# Side-chain replacements in a minibinder against an archaeal K Homology protein

The target is a K Homology domain-containing protein from Archaea, possibly a single domain of it: MVNTIDMQEMRYLNLFERIMRVRTRFCLKYNEAIVFCVPKPLLSKAIGEGGKNIKKMSEVLRKRIKVVVAPQGIQDAESFIRAVVNPVTFKGIEISDNEIVVSGGSNKAALIGRNKRRLLEMQKIVKGFFGREFRIA

The starting binder has 70 residues: NKEEDMDKFEAKFRELLRKGDIKGAEKYFKEKYEEFKKKYDEEFLFDFEGSMADVILDVIYEKEFEKLNQ

Modelled complex:
């Protein structure tokens, strides 16, 4: 039985395709934003001239919309994670077969968030895309 | 309790940021930090910093959205 979250995700994906004229297979939630992942060659098309497609979608949904490049594998993990957490930055990243570890530096608290909610969101994202555990050092 | 203290902080901190009172928000954060330091451990203080960051980002996004409707 399909739950309400799955139906809402389908609605977001359908609206994205209508407005951006780019098909995407999934979206994710991070820091109260809906994040859509698109192939690199289609990023500019999805954003639109002057960001107009993002603005229109944000107006319709009344939510922050972020479009990032879909990672093609673990080699894209750092750039992907940096795009998802932007504007928060971090000092470094270490990638192994079992886990990805971000060195948060002065931004560690911001990357983890109240009740670890940013960390928990990122752990789901990293496991889904890369099959790794995730922690912030 | 810890959750009540955090919720009260977030509500007032958000209010100050929404009306553009950045110095007032900064002062309020510093005052609550010293108060909580006497009351709670380092783990709570770390979580408190995370809470502050969450609210700041929320208000930033709200203001960006409001500019789209001008």
């Amino acid at each position: 039985m399909v739950n309400t979250i799955d139906m809402q995700e389908m609605r977001y994906l359908n609206l994205f395709e209508r407005i951006m004229r780019v098909r995407t297979r999934f979206c994710l939630k991070y820091n109260e934003a809906i994040v859509f992942c698109v192939p690199k060659p289609l990023l500019s098309k999805a954003i639109g001239e002057g960001g107009k497609n993002i603005k229109k979608m944000s107006e319709v949904l009344r939510k922050r919309i972020k479009v990032v490049v879909a990672p093609q594998g673990i080699q894209d993990a750092e750039s992907f994670i940096r795009a998802v957490v932007n504007p928060v930055t971090f000092k470094g990243i270490e990638i192994s077969d079992n886990e990805i570890v971000v060195s948060g530096g002065s931004n560690k608290a911001a990357l983890i968030g109240r009740n670890k909610r940013r960390l928990l969101e990122m752990q789901k994202i990293v496991k889904g895309f890369f099959g790794r555990e995730f922690r912030i050092a | 309790n810890k959750e009540e203290d955090m919720d009260k902080f977030e509500a007032k901190f958000r209010e100050l940021l929404r009306k553009g009172d950045i110095k007032g928000a900064e002062k309020y954060f510093k005052e609550k930090y010293e108060e909580f330091k006497k009351k709670y451990d380092e783990e709570f203080l770390f979580d408190f910093e995370g809470s502050m960051a969450d609210v700041i980002l929320d208000v930033i996004y709200e203001k960006e959205f409001e500019k789209l409707n001008q």

All structures and binding effects described here are computed predictions, not measurements.

The site includes a basic patch formed by target R114, R117 and R118. Binder helix 1 meets R114 with E3, M6, D7 and E10. Binder helix 3 touches the same patch, then runs past target A110, P87 and V88 toward R64, R62 and K55. Each variant is made from, and compared with, the best design so far, called the working design.

## G50Y/Y61Q

Binder G50 grazes target A109, G113 and R114, while binder Y61 hydrogen-bonds to target N31 and rests against R64. This variant is predicted to bind less tightly than the starting design, which is retained. No reliable pose emerges, so contacts cannot show which replacement is responsible.

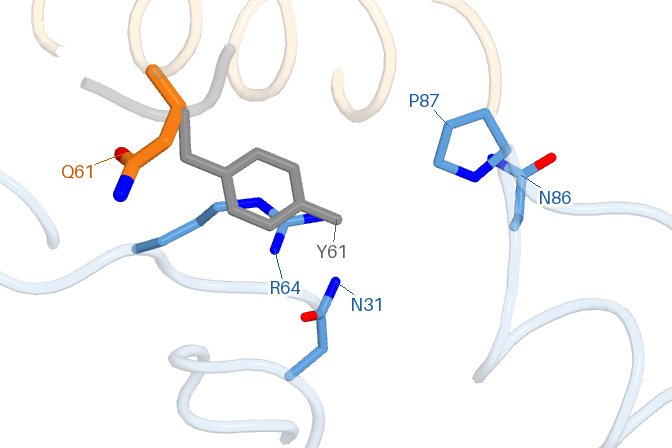
Y61Q near target N31, R64 and P87, with the old side chain gray, the new one orange and target residues blue. Dashes in these pictures mark polar contacts in a single prediction; some don't hold up in repeat predictions, and the text doesn't count them.

## D47N/L57V

Binder D47 lies against target R114 and hydrogen-bonds to the N115 backbone; binder L57 covers target P87 and V88. The variant is predicted to bind much like the working design and is not adopted. N47 adds a hydrogen bond to target N115, while the shorter V57 loses V88. A gain and a loss may be cancelling.

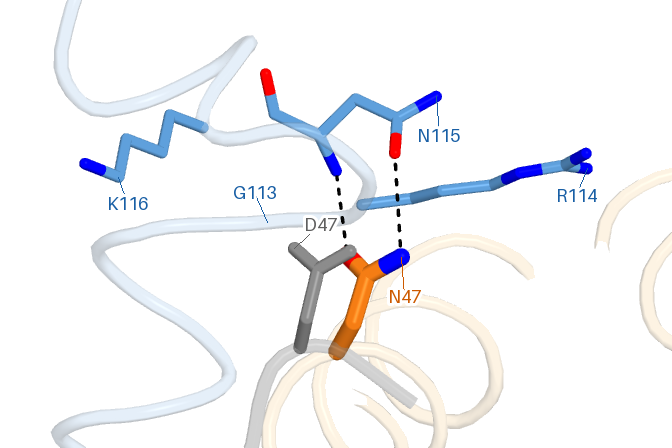
D47N beside target G113, R114, N115 and K116.

## M6L

Binder M6, in helix 1, leans on target R114. The M6L variant is expected to show stronger binding, and it becomes the working design. L6 keeps that contact, and binder D58 and N69 now touch target R64 and K55, respectively. The less flexible leucine may give the arginine's hydrocarbon stem a steadier seat.

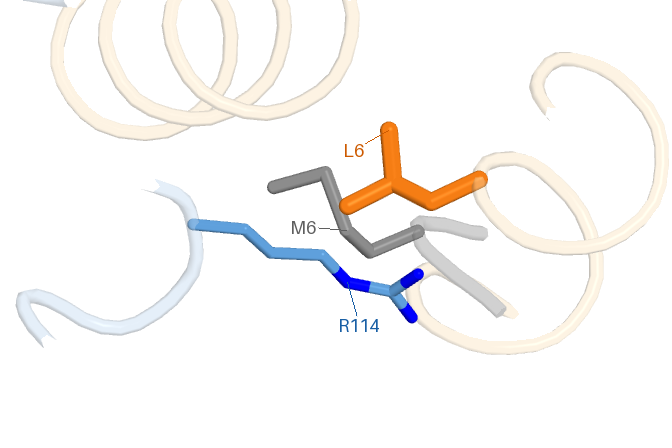
M6L beside target R114.

## D47N

Binder D47, which contacts target R114 and the N115 backbone, is now replaced on its own. The result is a large predicted improvement in binding, and N47 is carried forward with L6. Both contacts remain, joined by another hydrogen bond to N115. The likely reason is that an amide can donate hydrogen bonds, whereas a carboxylate only accepts them. L57V may have masked this benefit earlier, though that variant also lacked L6.

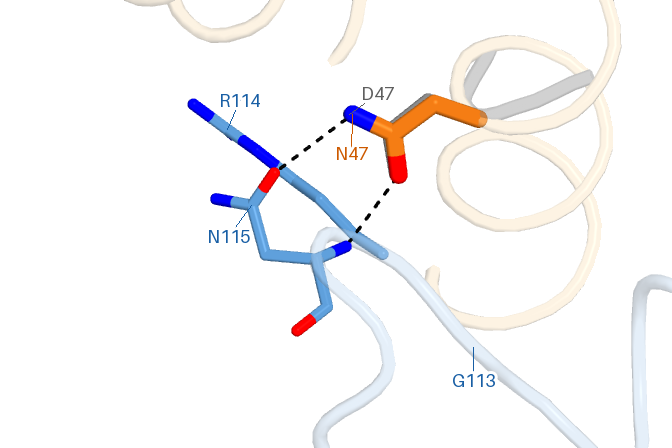
D47N with target G113, R114 and N115.

## G50Y

Binder G50, in helix 3, only brushes target A109, G113 and R114. Taken alone, the G50Y variant is predicted to bind far less tightly than the working design. The tyrosine contacts target A109, I112 and G113, but the pose shifts and binder F46 loses its target contacts. There seems to be no room for a ring where the helix passes the target loop.

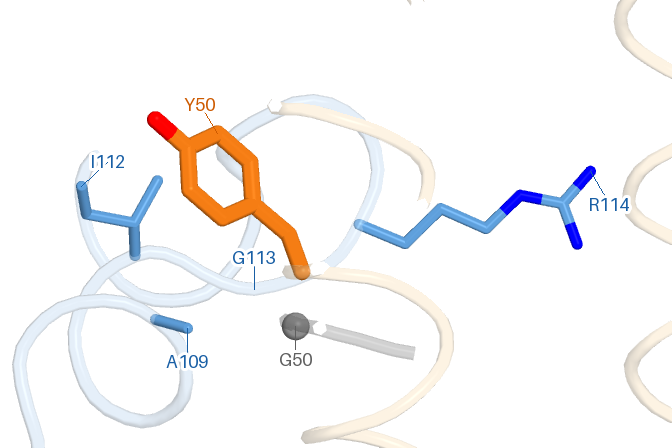
G50Y among target A109, I112, G113 and R114.

## L6Q

Binder L6 sits against target R114. With glutamine here, the binder is predicted to hold the target much more loosely. Its placement becomes uncertain. Since methionine and leucine both fare better, the position probably needs a nonpolar side chain.

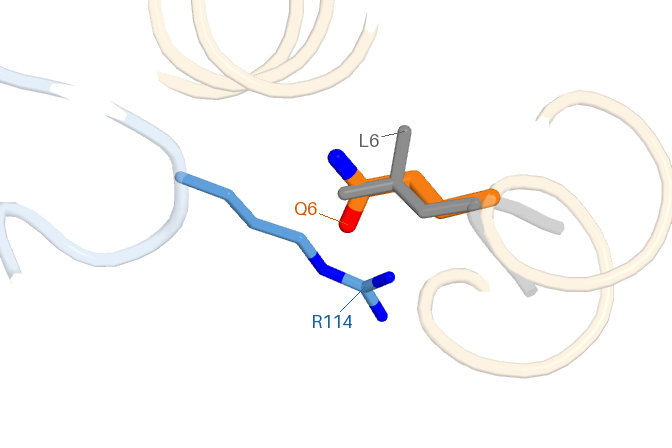
L6Q next to target R114.

## F36Y

Binder F36, in helix 2, has no lasting contact with the target. The F36Y variant is expected to bind on par with the working design, and it is not kept. Y36 also stays off the interface, which probably explains why its hydroxyl matters little. Binder N69 no longer nestles against target K55, at no evident cost.

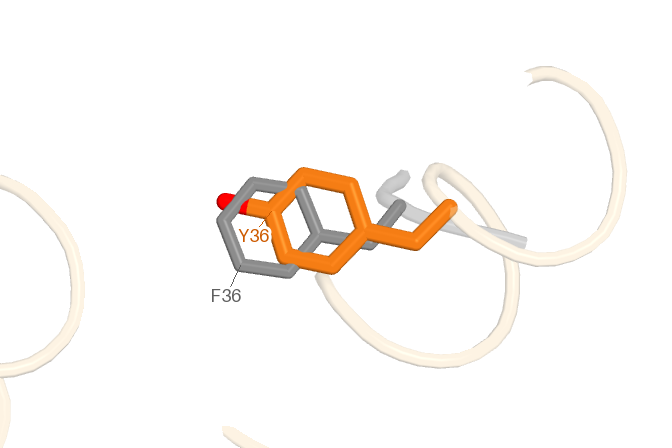
F36Y, with no target residue near enough to draw.

## N47F/D54L

Binder N47 touches target R114 and hydrogen-bonds to N115. Binder D54 hydrogen-bonds to the target R114 backbone and forms salt bridges with R117 and R118. Introduce both replacements and what you get is a steep decline in predicted binding, with no dependable pose. Neither nonpolar side chain can make those polar bonds, a plausible cause, although their separate costs are unknown.

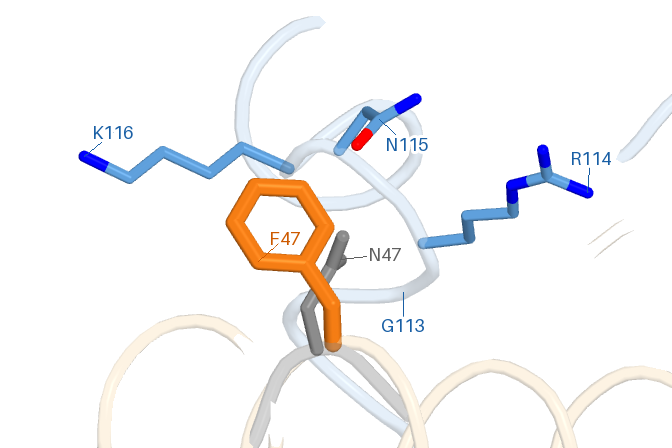
N47F laid onto the earlier design's pose, near target R114 and N115.

## E3Q/F46L

Binder E3 makes a salt bridge and a backbone hydrogen bond with target R114, and also hydrogen-bonds to N115. Binder F46 lies over target K108, A109 and I112. This variant is predicted to bind far less tightly than the working design.

Q3 hydrogen-bonds to R114 and N115 but lacks the salt bridge, and L46 misses K108. Binder L57 also loses packing against target V88, as does binder N69 against K55. The missing charge may matter, but the pair does not isolate it.

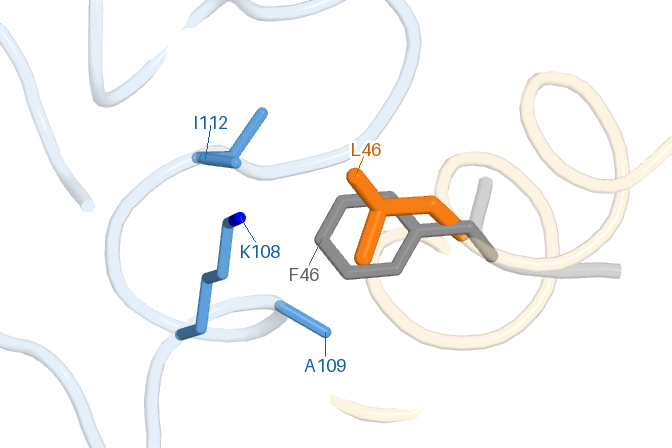
F46L facing target K108, A109 and I112.

## E10S

Binder E10 lies alongside target R114 and forms a salt bridge with it. With serine, the binder is expected to bind more loosely. S10 hardly reaches the arginine, suggesting that glutamate's length, charge or both are useful.

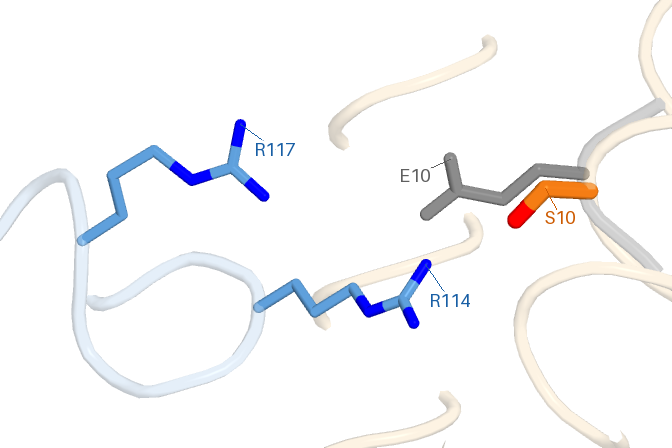
E10S near target R114 and R117.

## E3I

Here the only change is at binder E3, which pairs with target R114 and hydrogen-bonds to N115. The E3I variant is predicted to show much weaker binding. I3 only skims R114, and a new contact between binder L68 and target K55 does not compensate. Losing the salt bridge and hydrogen bonds is the likely cause.

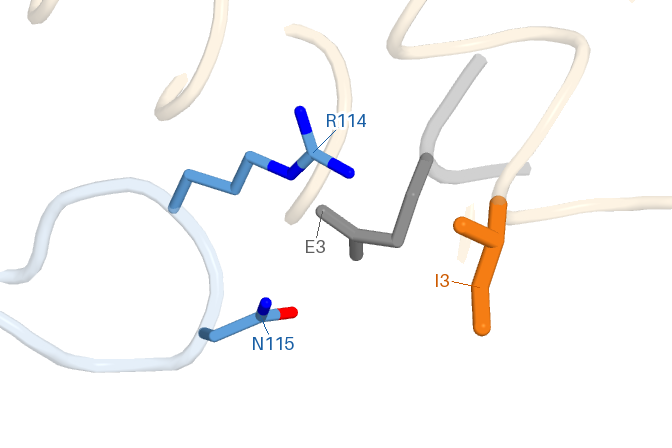
E3I beside target R114 and N115.

## E10K/N69E

Binder E10 pairs with target R114, while N69, near the binder's C terminus, touches and hydrogen-bonds to target K55. Together the replacements bring a sharp decline in predicted binding, and the complex cannot be modelled with confidence. K10 may repel R114, which would fit the E10S result, but N69E could contribute too.

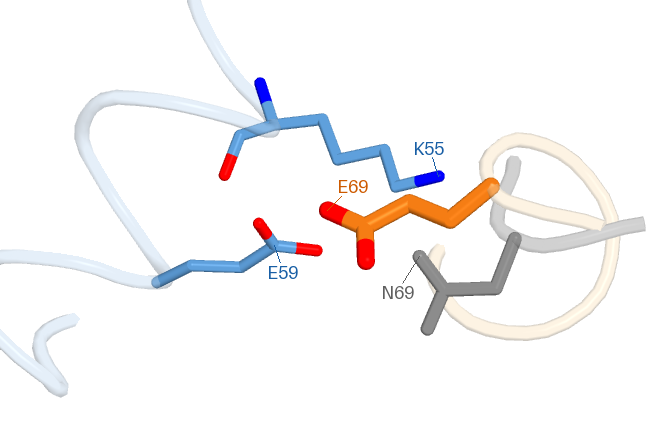
N69E laid onto the earlier design's pose, near target K55 and E59.

## F46E/Y61L

In the working design, still M6L/D47N, binder F46 covers target K108, A109 and I112, and binder Y61 rests on target R64. This variant is predicted to bind more tightly, and both replacements are carried forward.

E46 makes no persistent target contact, whereas L61 touches both R64 and P87. Binder A53 gains target A109 and binder D54 gains G113, while binder D58 loses a salt bridge with R64 and binder N69 its packing against K55. Leucine may fit better, or glutamate may suit the basic surroundings, but neither is tested alone. The contacts of F46 appear dispensable in this combination.

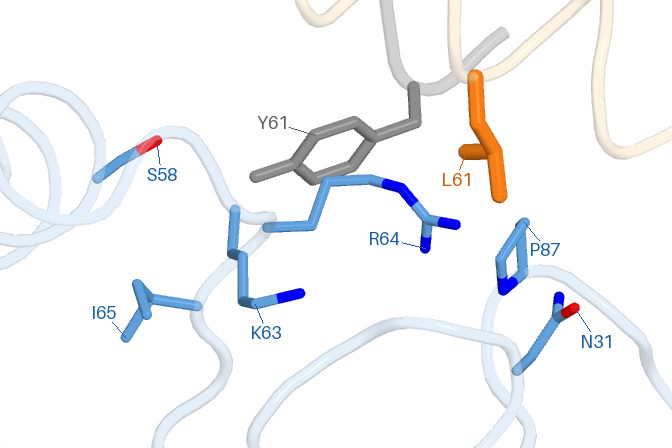
Y61L among target N31, R64, P87 and their neighbours.

## L57K

Binder L57 now rests on target P87. The lysine variant is predicted to bind far more loosely than the new working design, and it yields no trustworthy pose. A charged group is probably a poor partner for the nonpolar proline ring.

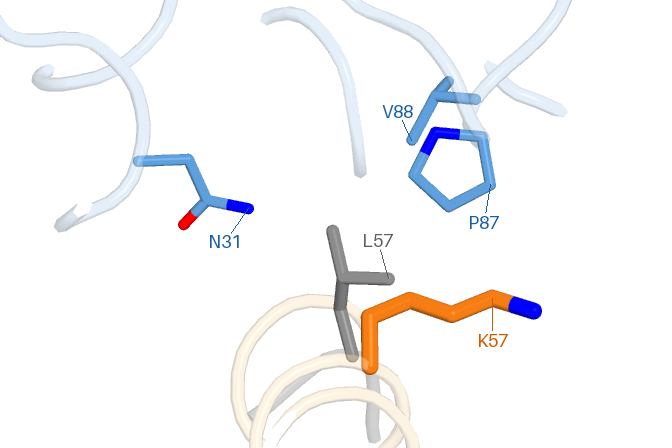
L57K laid onto the earlier design's pose, near target N31, P87 and V88.

## A53F

Binder A53 tucks against target A109 and A110. The A53F variant is expected to show much weaker binding. F53 touches the same residues, so the contacts do not explain the loss. Crowding between the two helices is one possibility.

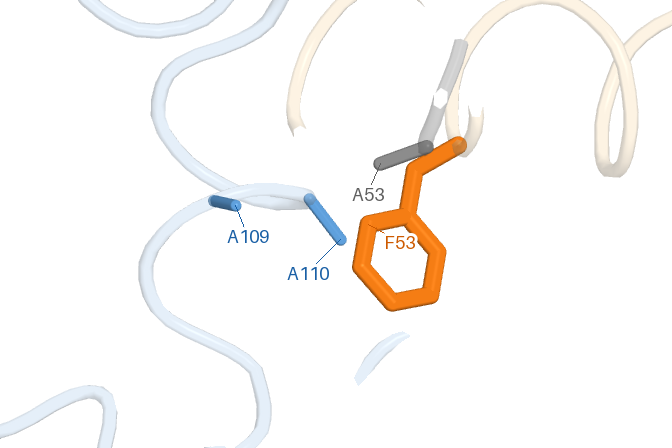
A53F opposite target A109 and A110.

## N47P

Binder N47 hydrogen-bonds to target N115, including its backbone. Introduce proline and the expected result is a large decline in binding, with the pose left uncertain. Proline has no side-chain amide to make those bonds and may also distort helix 3.

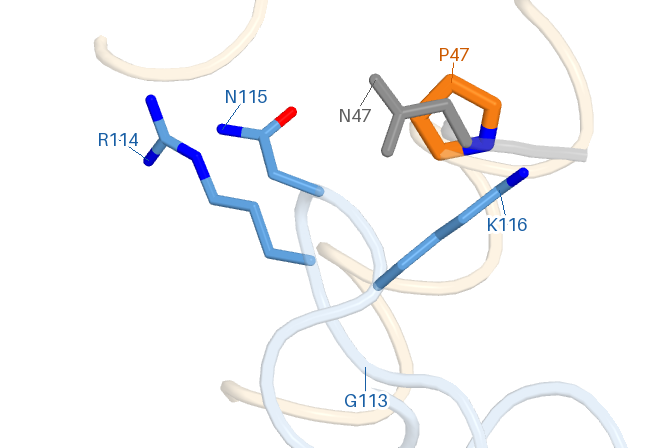
N47P beside target G113, R114, N115 and K116.

## E3Q

Binder E3 holds target R114 through a salt bridge and a backbone hydrogen bond. Taken alone, the E3Q variant is expected to bind far less tightly than the working design. Q3 makes only glancing contact with target R114 and N115. Because glutamine is close to glutamate in size, charge is the likely requirement. This replacement could also account for the E3Q/F46L result, though the background differs.

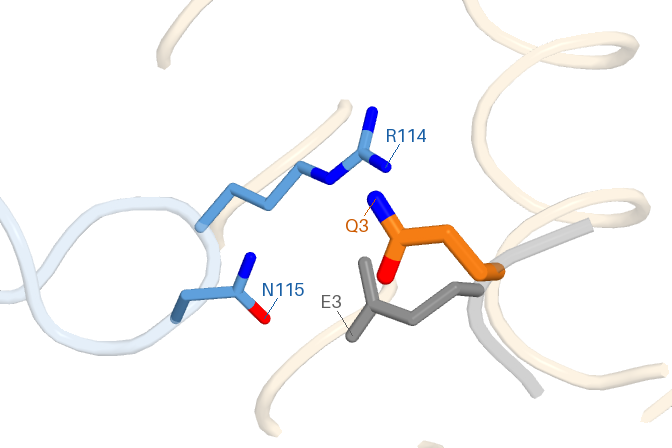
E3Q near target R114 and N115.

## E3L

Leucine now replaces binder E3, the salt-bridge partner of target R114. The variant is predicted to bind much more loosely, leaving the working design unchanged. L3 scarcely meets R114. Like isoleucine and glutamine, it probably suffers from having no negative charge.

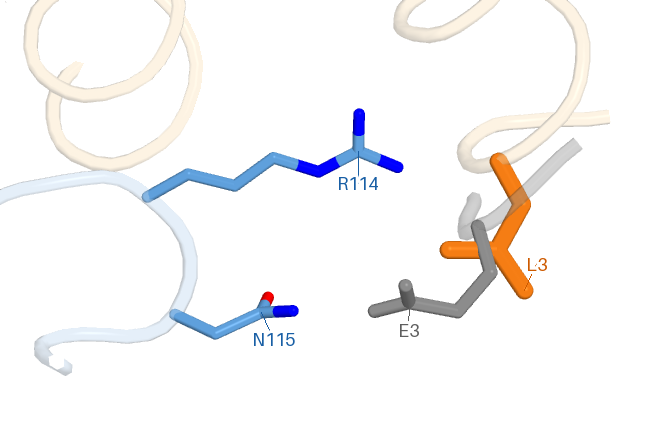
E3L with target R114 and N115.

## M6L/F46E/D47N/Y61L

The best design overall carries these four replacements. It is predicted to bind far better than the starting design, and its interface is modelled with confidence.

Its sequence is: NKEEDLDKFEAKFRELLRKGDIKGAEKYFKEKYEEFKKKYDEEFLENFEGSMADVILDVILEKEFEKLNQ

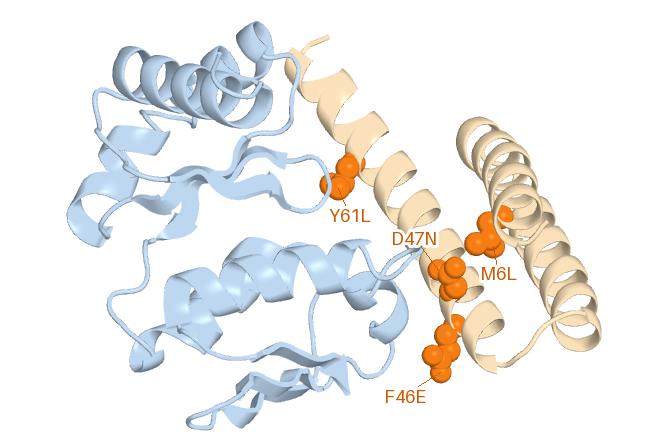
The whole final complex, with the target pale blue, the binder pale orange and side chains that differ from the start as orange spheres.

## What the predictions favor

The predictions favor a binder that surrounds target R114 with acidic and nonpolar side chains. On helix 1, that means glutamate at position 10 and especially at 3, with leucine at 6. On helix 3, asparagine at 47 supplies hydrogen bonds to target N115 and gives the largest single predicted gain. Binder D7 pairs with target R114, and binder D54 with R117 and R118, although D7 is never varied and D54 only in a pair.

Further along helix 3, the favored side chains are nonpolar: a small alanine at 53 against target A109 and A110, and leucines at 57 and 61 around target P87. Support for L61 comes only together with E46. Binder S51, F65 and L68 touch target R114, R62 and K55, respectively, but remain untested.

The predictions argue against removing the acids at binder positions 3 and 10, or placing glutamine at 6, proline at 47 or lysine at 57. They also disfavor aromatic rings at 50 and 53, where glycine and alanine seem to let the helix lie close to the target.